How can one binder suit a surface where hydrophobic side chains lie among both acidic and basic ones? Burying the hydrophobic groups is generally favorable, but burying a charge without a partner is costly. This is the problem posed by the sHSP domain of the pea (Pisum sativum) mitochondrial 22 kDa heat shock protein.

Target sequence: VLSAASRRGWDARETEDALFLRLDMPGLGKEDVKISVEQNTLTIKGEEGAKESEEKEKSGRRFSSRIDLPEKLYKIDVIKAEMKNGVLKVTVPKMKEEERNNVINVKVD

Starting nanobody: EVQLVESGGGLVQPGRSLTLSCAASGFIESIAVMGWYRQAPGKQRELVAAIDRYGTDYADSVKGRFTISRDNAKNSIYLQMNSLRPEDTALYYCAALVLSPGGPGTYWGQGTQVTVSS

The predicted pose of the binder on its target:
């Protein structure tokens, strides 16, 4: 189910298992986009011609988003991203109750 | 764009019950999940319980004692806390993940103190 309120470069939907994000970045390829996660904050940056240092300061399109995810509800270590045809799709799997358990099974040899 | 207001905290004796409430206002139609977190002095904030349209989740330390529920008509969630222990003493925060036009974001309330003490 996607939010009907936004077409300003973001769409989001959720299912029982995951959050799906879609960002429109026309003209950008995967080499133009950097995605990182720090302390449950997802940072997405994109810039046309980002690999050329002199053009980083020119009037190319730039995209920057920071998304704070609630702690312990999403599997931030397995977030997936795919860039295709100027659209960045990000999948944020939900953490299940069992995966929040910090029990470590110790192998006995 | 979303405001969360907690209430219902207080001082209670071990073994007693308390109900926390969190009312959401503002752009609430885009709330995907709501939950309760708690933070004791000197400790990291931890998830207590969460609720979305697909179900509920609980920390192991509160299973069987705490119940999260939602009242959509009041745009509120509740945390029923039974069999309270001194270890449950903490500042309890309400949080919501909102899927707004500018992208997803997490909103927090100011917190409500729960103290379980003889």
């Amino acid at each position: 189910v996607l939010s009907a309120a936004s077409r300003r470069g973001w769409d989001a939907r959720e299912t029982e298992d995951a959050l799906f994000l879609r960002l429109d970045m026309p003209g950008l390829g995967k080499e133009d986009v950097k995605i990182s996660v720090e302390q449950n904050t997802l940072t997405i940056k994109g810039e046309e011609g980002a690999k050329e240092s002199e053009e980083k300061e020119k009037s190319g399109r730039r995209f920057s988003s920071r998304i704070d995810l609630p702690e312990k509800l999403y599997k931030i270590d397995v977030i997936k991203a795919e860039m295709k045809n100027g659209v960045l799709k990000v999948t944020v799997p939900k953490m299940k109750e069992e995966e929040r358990n910090n029990v470590i099974n110790v192998k006995v040899d | 764009e979303v405001q969360l207001v907690e209430s219902g905290g207080g001082l209670v004796q071990p073994g007693r019950s308390l109900t926390l409430s969190c009312a959401a206002s503002g752009f609430i139609e885009s709330i995907a999940v709501m939950g309760w977190y708690r933070q004791a002095p000197g400790k990291q904030r931890e998830l207590v319980a969460a609720i979305d349209r697909y179900g509920t989740d609980y920390a192991d330390s509160v299973k069987g004692r705490f119940t999260i529920s939602r009242d959509n008509a009041k745009n509120s969630i509740y945390l029923q806390m039974n069999s309270l222990r001194p270890e449950d003493t903490a500042l309890y925060y309400c949080a919501a993940l909102v899927l707004s036009p500018g992208g997803p974001g997490t909103y927090w309330g100011q917190g409500t103190q729960v103290t379980v003490s003889s």

All structures and binding outcomes here are computational estimates, and none has been measured. Numbering is sequential along each chain, without an antibody scheme.

Initially, the binder's CDR3 meets target W10, L19 and D68, its V33 and A50 touch target L73, and its CDR2 pairs with charged residues. Every mutation is made in the binder's parent sequence, meaning the best design so far.

## Mutant 1

Q: What's the verdict on G102L?

A: Neutral, with predicted binding unchanged. The pose shifts, but this CDR3 position keeps its hydrogen bond to target W10, a backbone contact that needs no particular side chain.

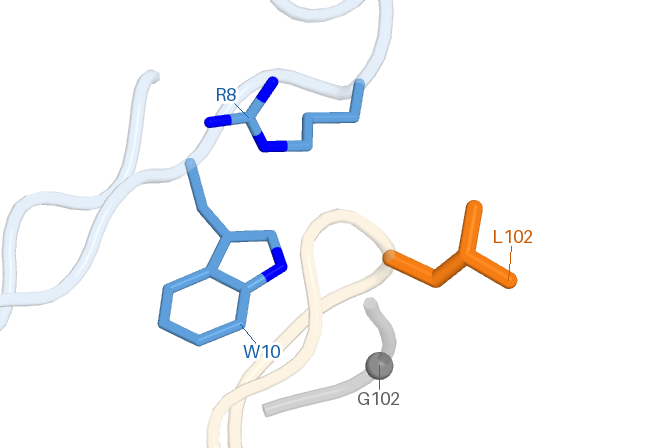
G102L beside target R8 and W10, with the old side chain gray, the new orange and target residues blue. These views use one predicted model apiece and draw its polar contacts as dashes; the description keeps to bonds found in a majority of the models.

## Mutant 2

Q: Is A50Y/R53Y/L97F better, worse or the same as the parent sequence?

A: Far worse, by prediction. Binder A50 originally touches target L73, R53 pairs with target E14, and L97 meets target P70 and Y74. Three aromatic rings may overcrowd the interface, but no reliable pose emerges to show it.

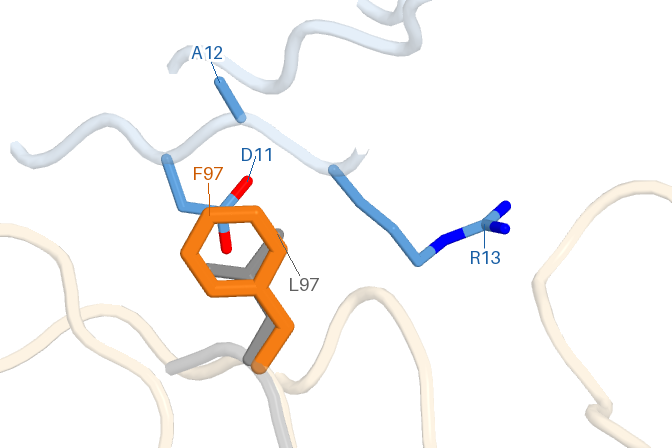
L97F near target D11, A12 and R13, with the old binder overlaid on the new pose.

## Mutant 3

Q: How does D52S/Y54N bind compared with the parent sequence?

A: More weakly, in the model. In CDR2, serine loses the salt bridge to target K94, while asparagine leaves target T15 and E16 to touch that lysine. Neutral groups may replace the charge pair poorly, though neither mutation is isolated.

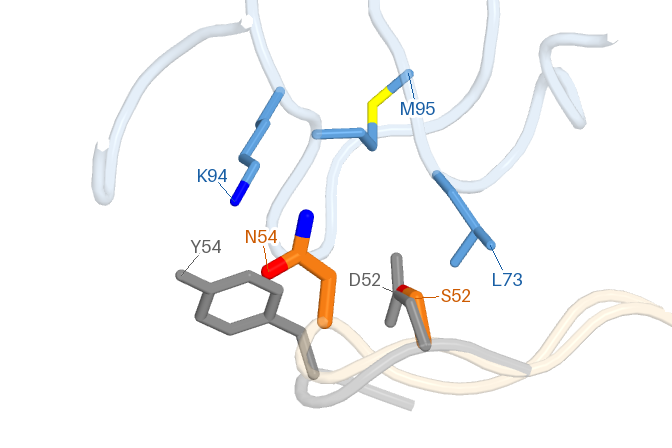
Y54N and D52S near target L73, K94 and M95, with the old binder overlaid.

## Mutant 4

Q: Does P104Q hurt or help?

A: Neither, as computed. The CDR3 proline rests against target W10, L21 and I67. In a different pose, glutamine lies along target S65 to I67 and bonds to the R66 backbone, perhaps compensating for lost packing.

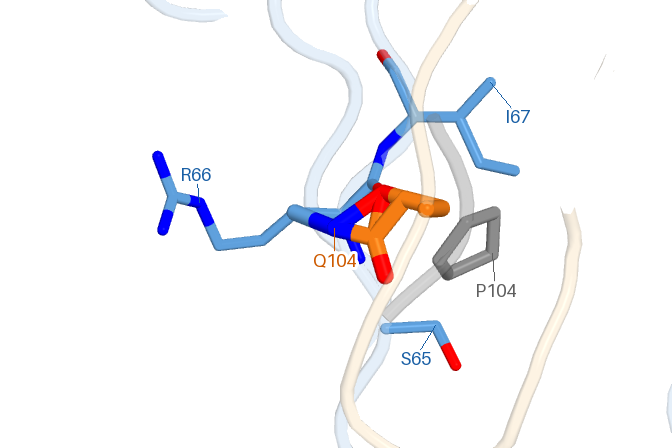
P104Q near target S65, R66 and I67, with the old binder overlaid.

## Mutant 5

Q: Should we expect V33I/G105R/T106Q to leave binding intact or change it?

A: Expect a large change for the worse. In the parent sequence, V33 touches target L73, G105 grazes target D68, and T106 bonds to that residue's backbone. The mutant cannot be placed confidently, so the cause is unresolved.

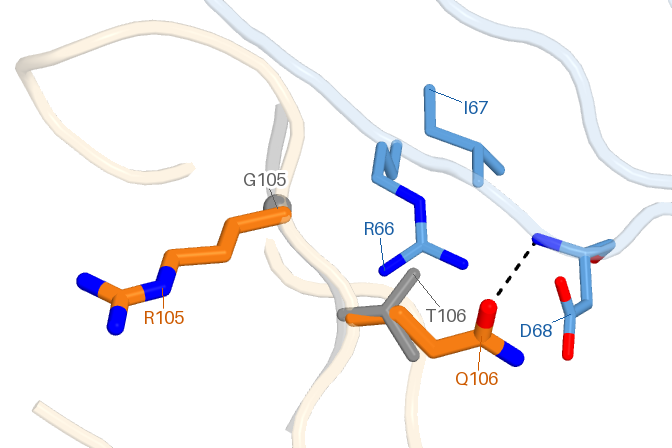
T106Q and G105R near target R66, I67 and D68, with the old binder overlaid.

## Mutant 6

Q: Does D57L/L99H/T106Y compromise binding?

A: Yes, predicted binding weakens, and the pose changes. Binder position 57 loses its salt bridge to target R100, and 99 leaves target A12 and L19 for W10. Position 106 trades backbone bonds at target D68 for bonds to E14 and Y74, which apparently fail to repay the losses.

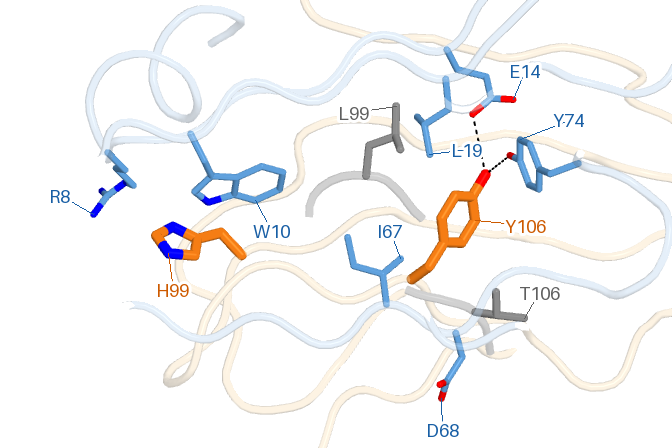
T106Y and L99H among target W10, E14, L19, D68 and Y74.

## Mutant 7

Q: What's the verdict on A32I/D57Y/T106N?

A: Favorable: predicted binding improves, and this becomes the parent sequence. Binder I32 still touches target E14, and N106 keeps a bond to the target D68 backbone. Position 57 leaves target R100 and the like-charged E97 to lie against K72 and L73, while binder D52 takes up the R100 salt bridge. Reduced repulsion may help, but no single mutation can be credited.

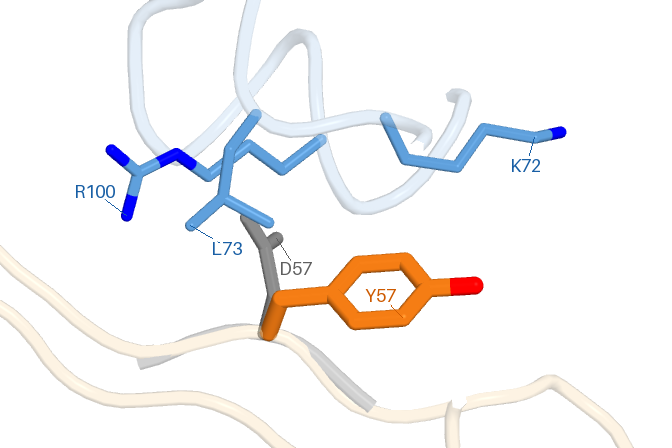
D57Y near target K72, L73 and R100, with the old binder overlaid.

## Mutant 8

Q: Is N106F better, worse or the same?

A: About the same, by prediction. The ring gives up the hydrogen bond to target D68 but adds contact with target P70, plausibly an even trade in the shifted pose.

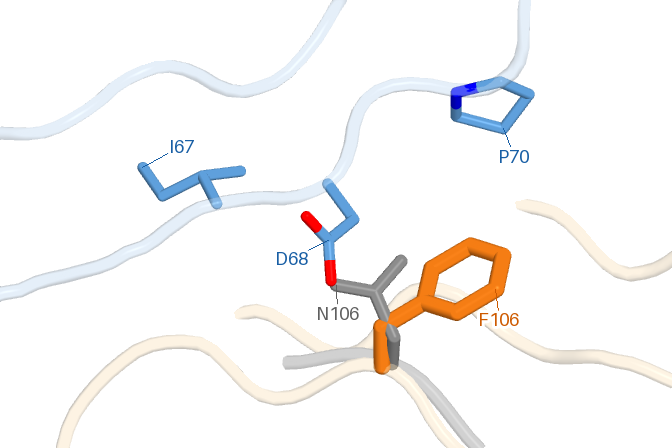
N106F beside target I67, D68 and P70.

## Mutant 9

Q: How does P101R bind compared with the parent sequence?

A: Much as the parent does, in the model. The CDR3 proline only brushes target L2, so there is probably little to lose. Arginine approaches the like-charged target R7 without evident net cost.

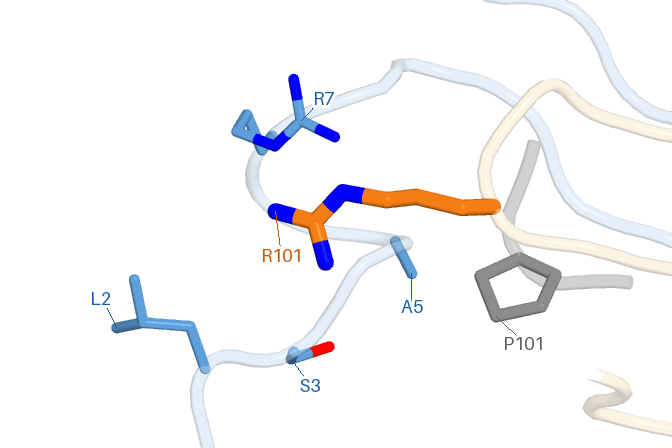
P101R beside target L2, S3, A5 and R7.

## Mutant 10

Q: Does T56R/Y58L/P104M hurt or help?

A: Neither, as computed. Binder position 56, previously marginal, gains a backbone bond to target R100, and 58 still lacks steady contact. Methionine preserves proline's contacts with target W10, L21 and I67, as suits another nonpolar residue.

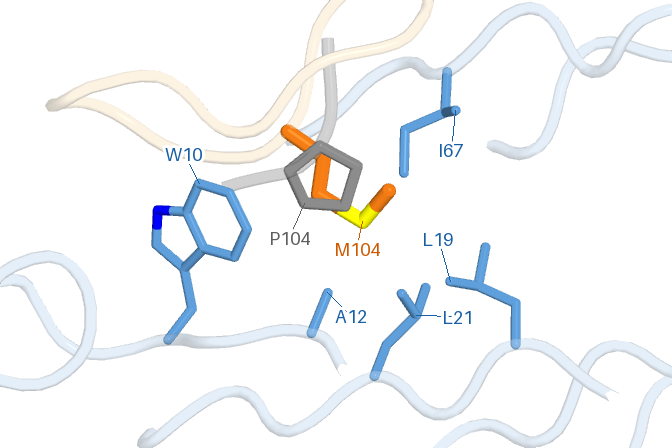
P104M among target W10, A12, L19, L21 and I67.

## Mutant 11

Q: Should we expect D52L/P101R to leave binding intact or change it?

A: Expect it to stay intact. Leucine exchanges salt bridges with target K94 and R100 for contact with L73, while binder R101 nears target R8. Hydrophobic packing and a new bridge from binder D60 to target R100 may compensate.

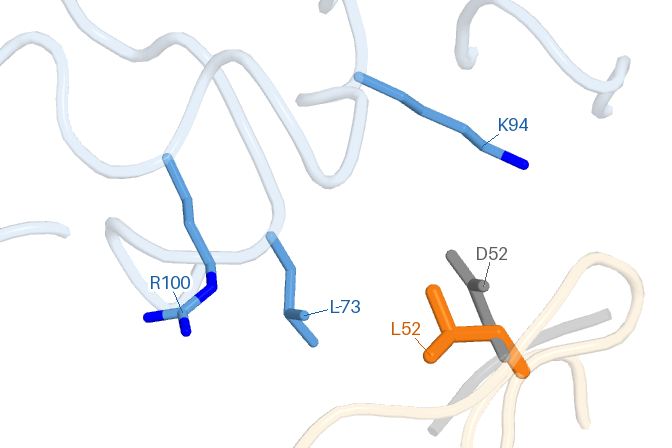
D52L beside target L73, K94 and R100.

## Mutant 12

Q: Does Y57D/P101R/N106T compromise binding?

A: Yes, by prediction. Binder R101 and T106 gain backbone bonds to target W10 and R66, respectively. Aspartate bonds to the target K72 backbone but also takes tyrosine's place against L73, where shedding its water may be costly.

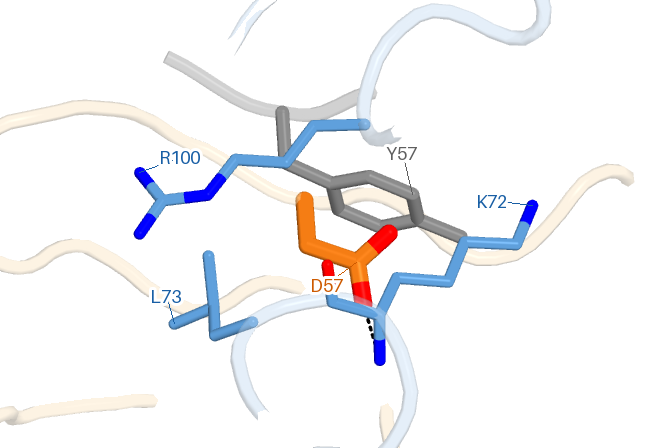
Y57D beside target K72, L73 and R100.

## Mutant 13

Q: What's the verdict on Y57E/G103I?

A: Unfavorable, with weaker predicted binding. Glutamate stays against target K72 and L73 and reaches R100 without a salt bridge. Isoleucine meets target L2, R7 and W10, where glycine only grazed W10. Either an unpaired charge or lost loop flexibility could be responsible.

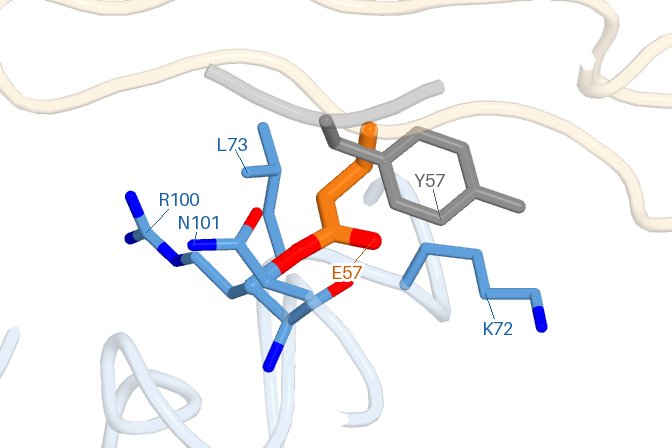
Y57E beside target K72, L73, R100 and N101.

## Mutant 14

Q: Is L97M better, worse or the same?

A: The same, in the model. This CDR3 residue keeps target Y74 and adds I67 and L69, but packing lost elsewhere may cancel the benefit of methionine's reach.

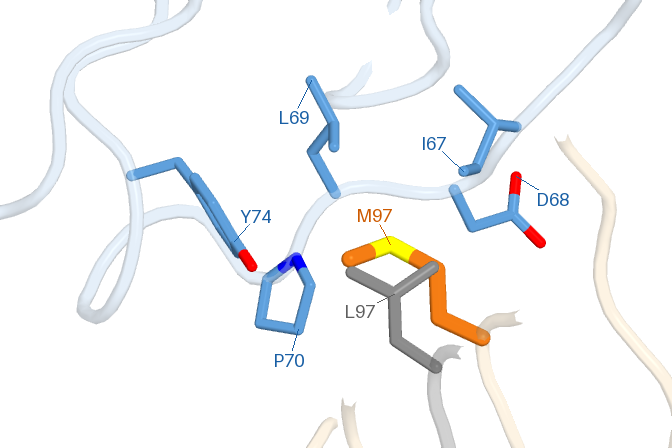
L97M beside target I67, L69 and Y74.

## Mutant 15

Q: How does Y57G bind compared with the parent sequence?

A: More tightly, by prediction, and it is carried forward. Glycine scarcely reaches target K72 and L73, but binder L47, A50 and D52 gain contact with target K72, P70 and L73, respectively. Removing the ring seems to let its neighbors settle closer.

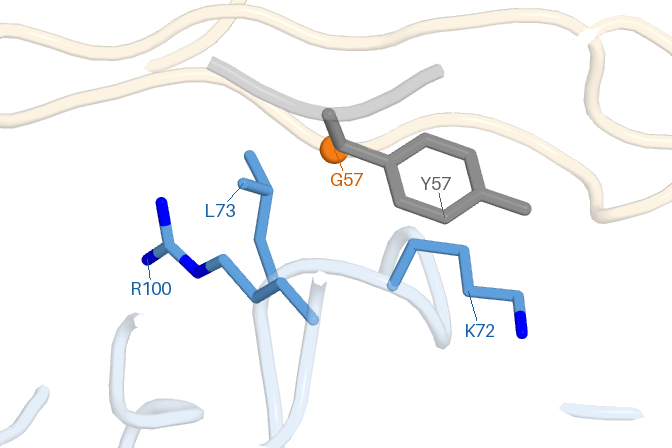
Y57G beside target K72, L73 and R100.

## Mutant 16

Q: Does V98I hurt or help?

A: Neither, as computed. This CDR3 position has no lasting target contact before or after, which probably explains its indifference.

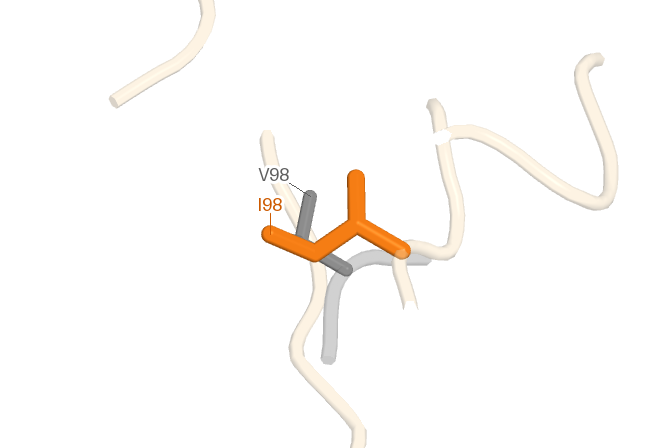
V98I, with no target residue close enough to draw.

## Mutant 17

Q: Should we expect D52L/Y54R to leave binding intact or change it?

A: Expect it to become far weaker. The mutations remove an acid paired with target K94 and a ring lying on target T15 and E16, and no dependable pose results. Since D52L is tolerated in mutant 11, the trouble may be the newer parent sequence or an overly positive CDR2.

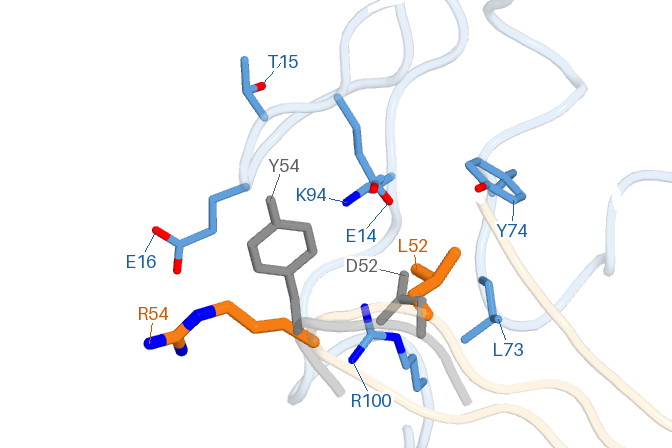
D52L and Y54R near target T15, E16, L73, K94 and R100.

## Mutant 18

Q: Does V33Y/Y54R compromise binding?

A: No, it is a slight predicted improvement and becomes the parent sequence. In CDR1, tyrosine keeps valine's contacts with target L73 and Y74, adds P70 and bonds to the D68 backbone. Arginine trades packing on target T15 and E16 for an E16 backbone bond and a D17 salt bridge. Its closeness to the like-charged target R100 may limit the gain, which cannot be assigned to either mutation.

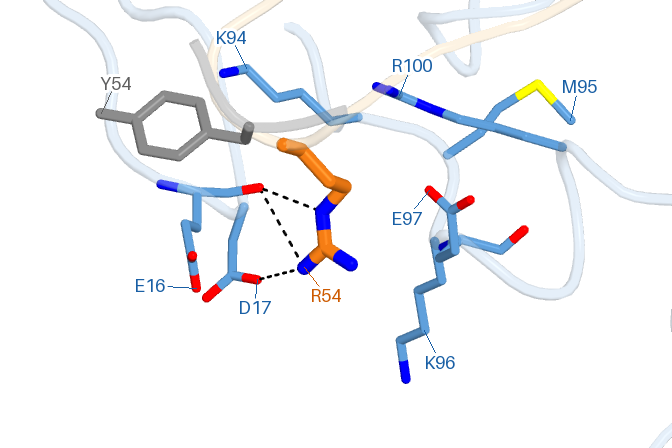
Y54R among target E16, D17, K96 and R100.

## Mutant 19

Q: What's the verdict on R54Y/P104A/N106Q?

A: Neutral by prediction, so the parent sequence stands. Tyrosine loses the bridge to target D17 but covers E14 to E16. Alanine loses target D11 and A12 but gains a backbone bond with W10, and glutamine keeps the bond to target D68. The exchanges appear to balance.

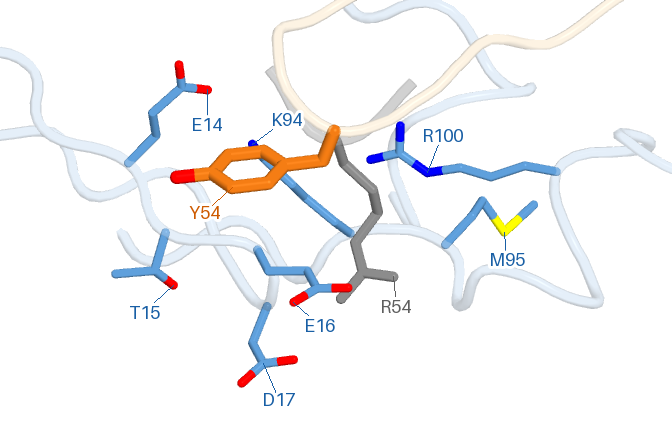
R54Y among target E14, T15, E16 and D17.

## What this target wants

The best design is mutant 18, carrying A32I, V33Y, Y54R, D57G and T106N. It is predicted to bind far better than the start, with moderate confidence in the interface.

Final sequence: EVQLVESGGGLVQPGRSLTLSCAASGFIESIIYMGWYRQAPGKQRELVAAIDRRGTGYADSVKGRFTISRDNAKNSIYLQMNSLRPEDTALYYCAALVLSPGGPGNYWGQGTQVTVSS

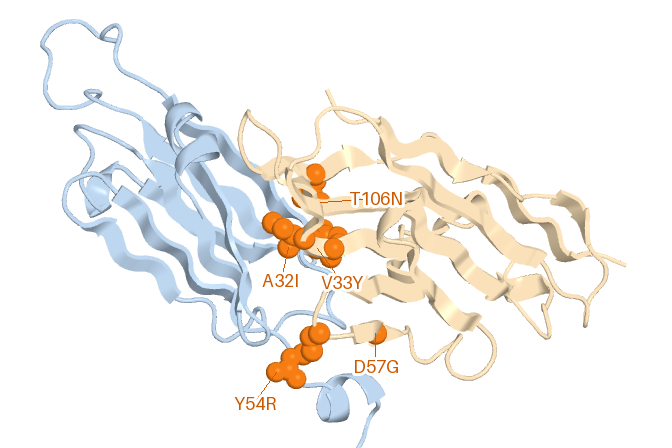
The final complex, with the target pale blue, the binder pale orange and side chains that differ from the start as orange spheres.

The predictions favor nonpolar cover for target P70, L73 and Y74, supplied by binder Y33, L47 and A50, with I32 and L97 meeting target L19 and I67. Around this core they favor paired charges: binder D52 with target K94 and R100, binder R54 with target D17, and binder D60 with target K72. Glycine in place of tyrosine at 57 is the only improvement traced to a single mutation.

CDR3 is more permissive. Binder N106 bonds to the target D68 backbone, but phenylalanine does about as well there, and positions 101, 102 and 104 tolerate substitution.

The predictions discourage acids at 57, removing D52 while adding R54, and placing aromatics at 50, 53 and 97 together, although each warning rests on combined mutations.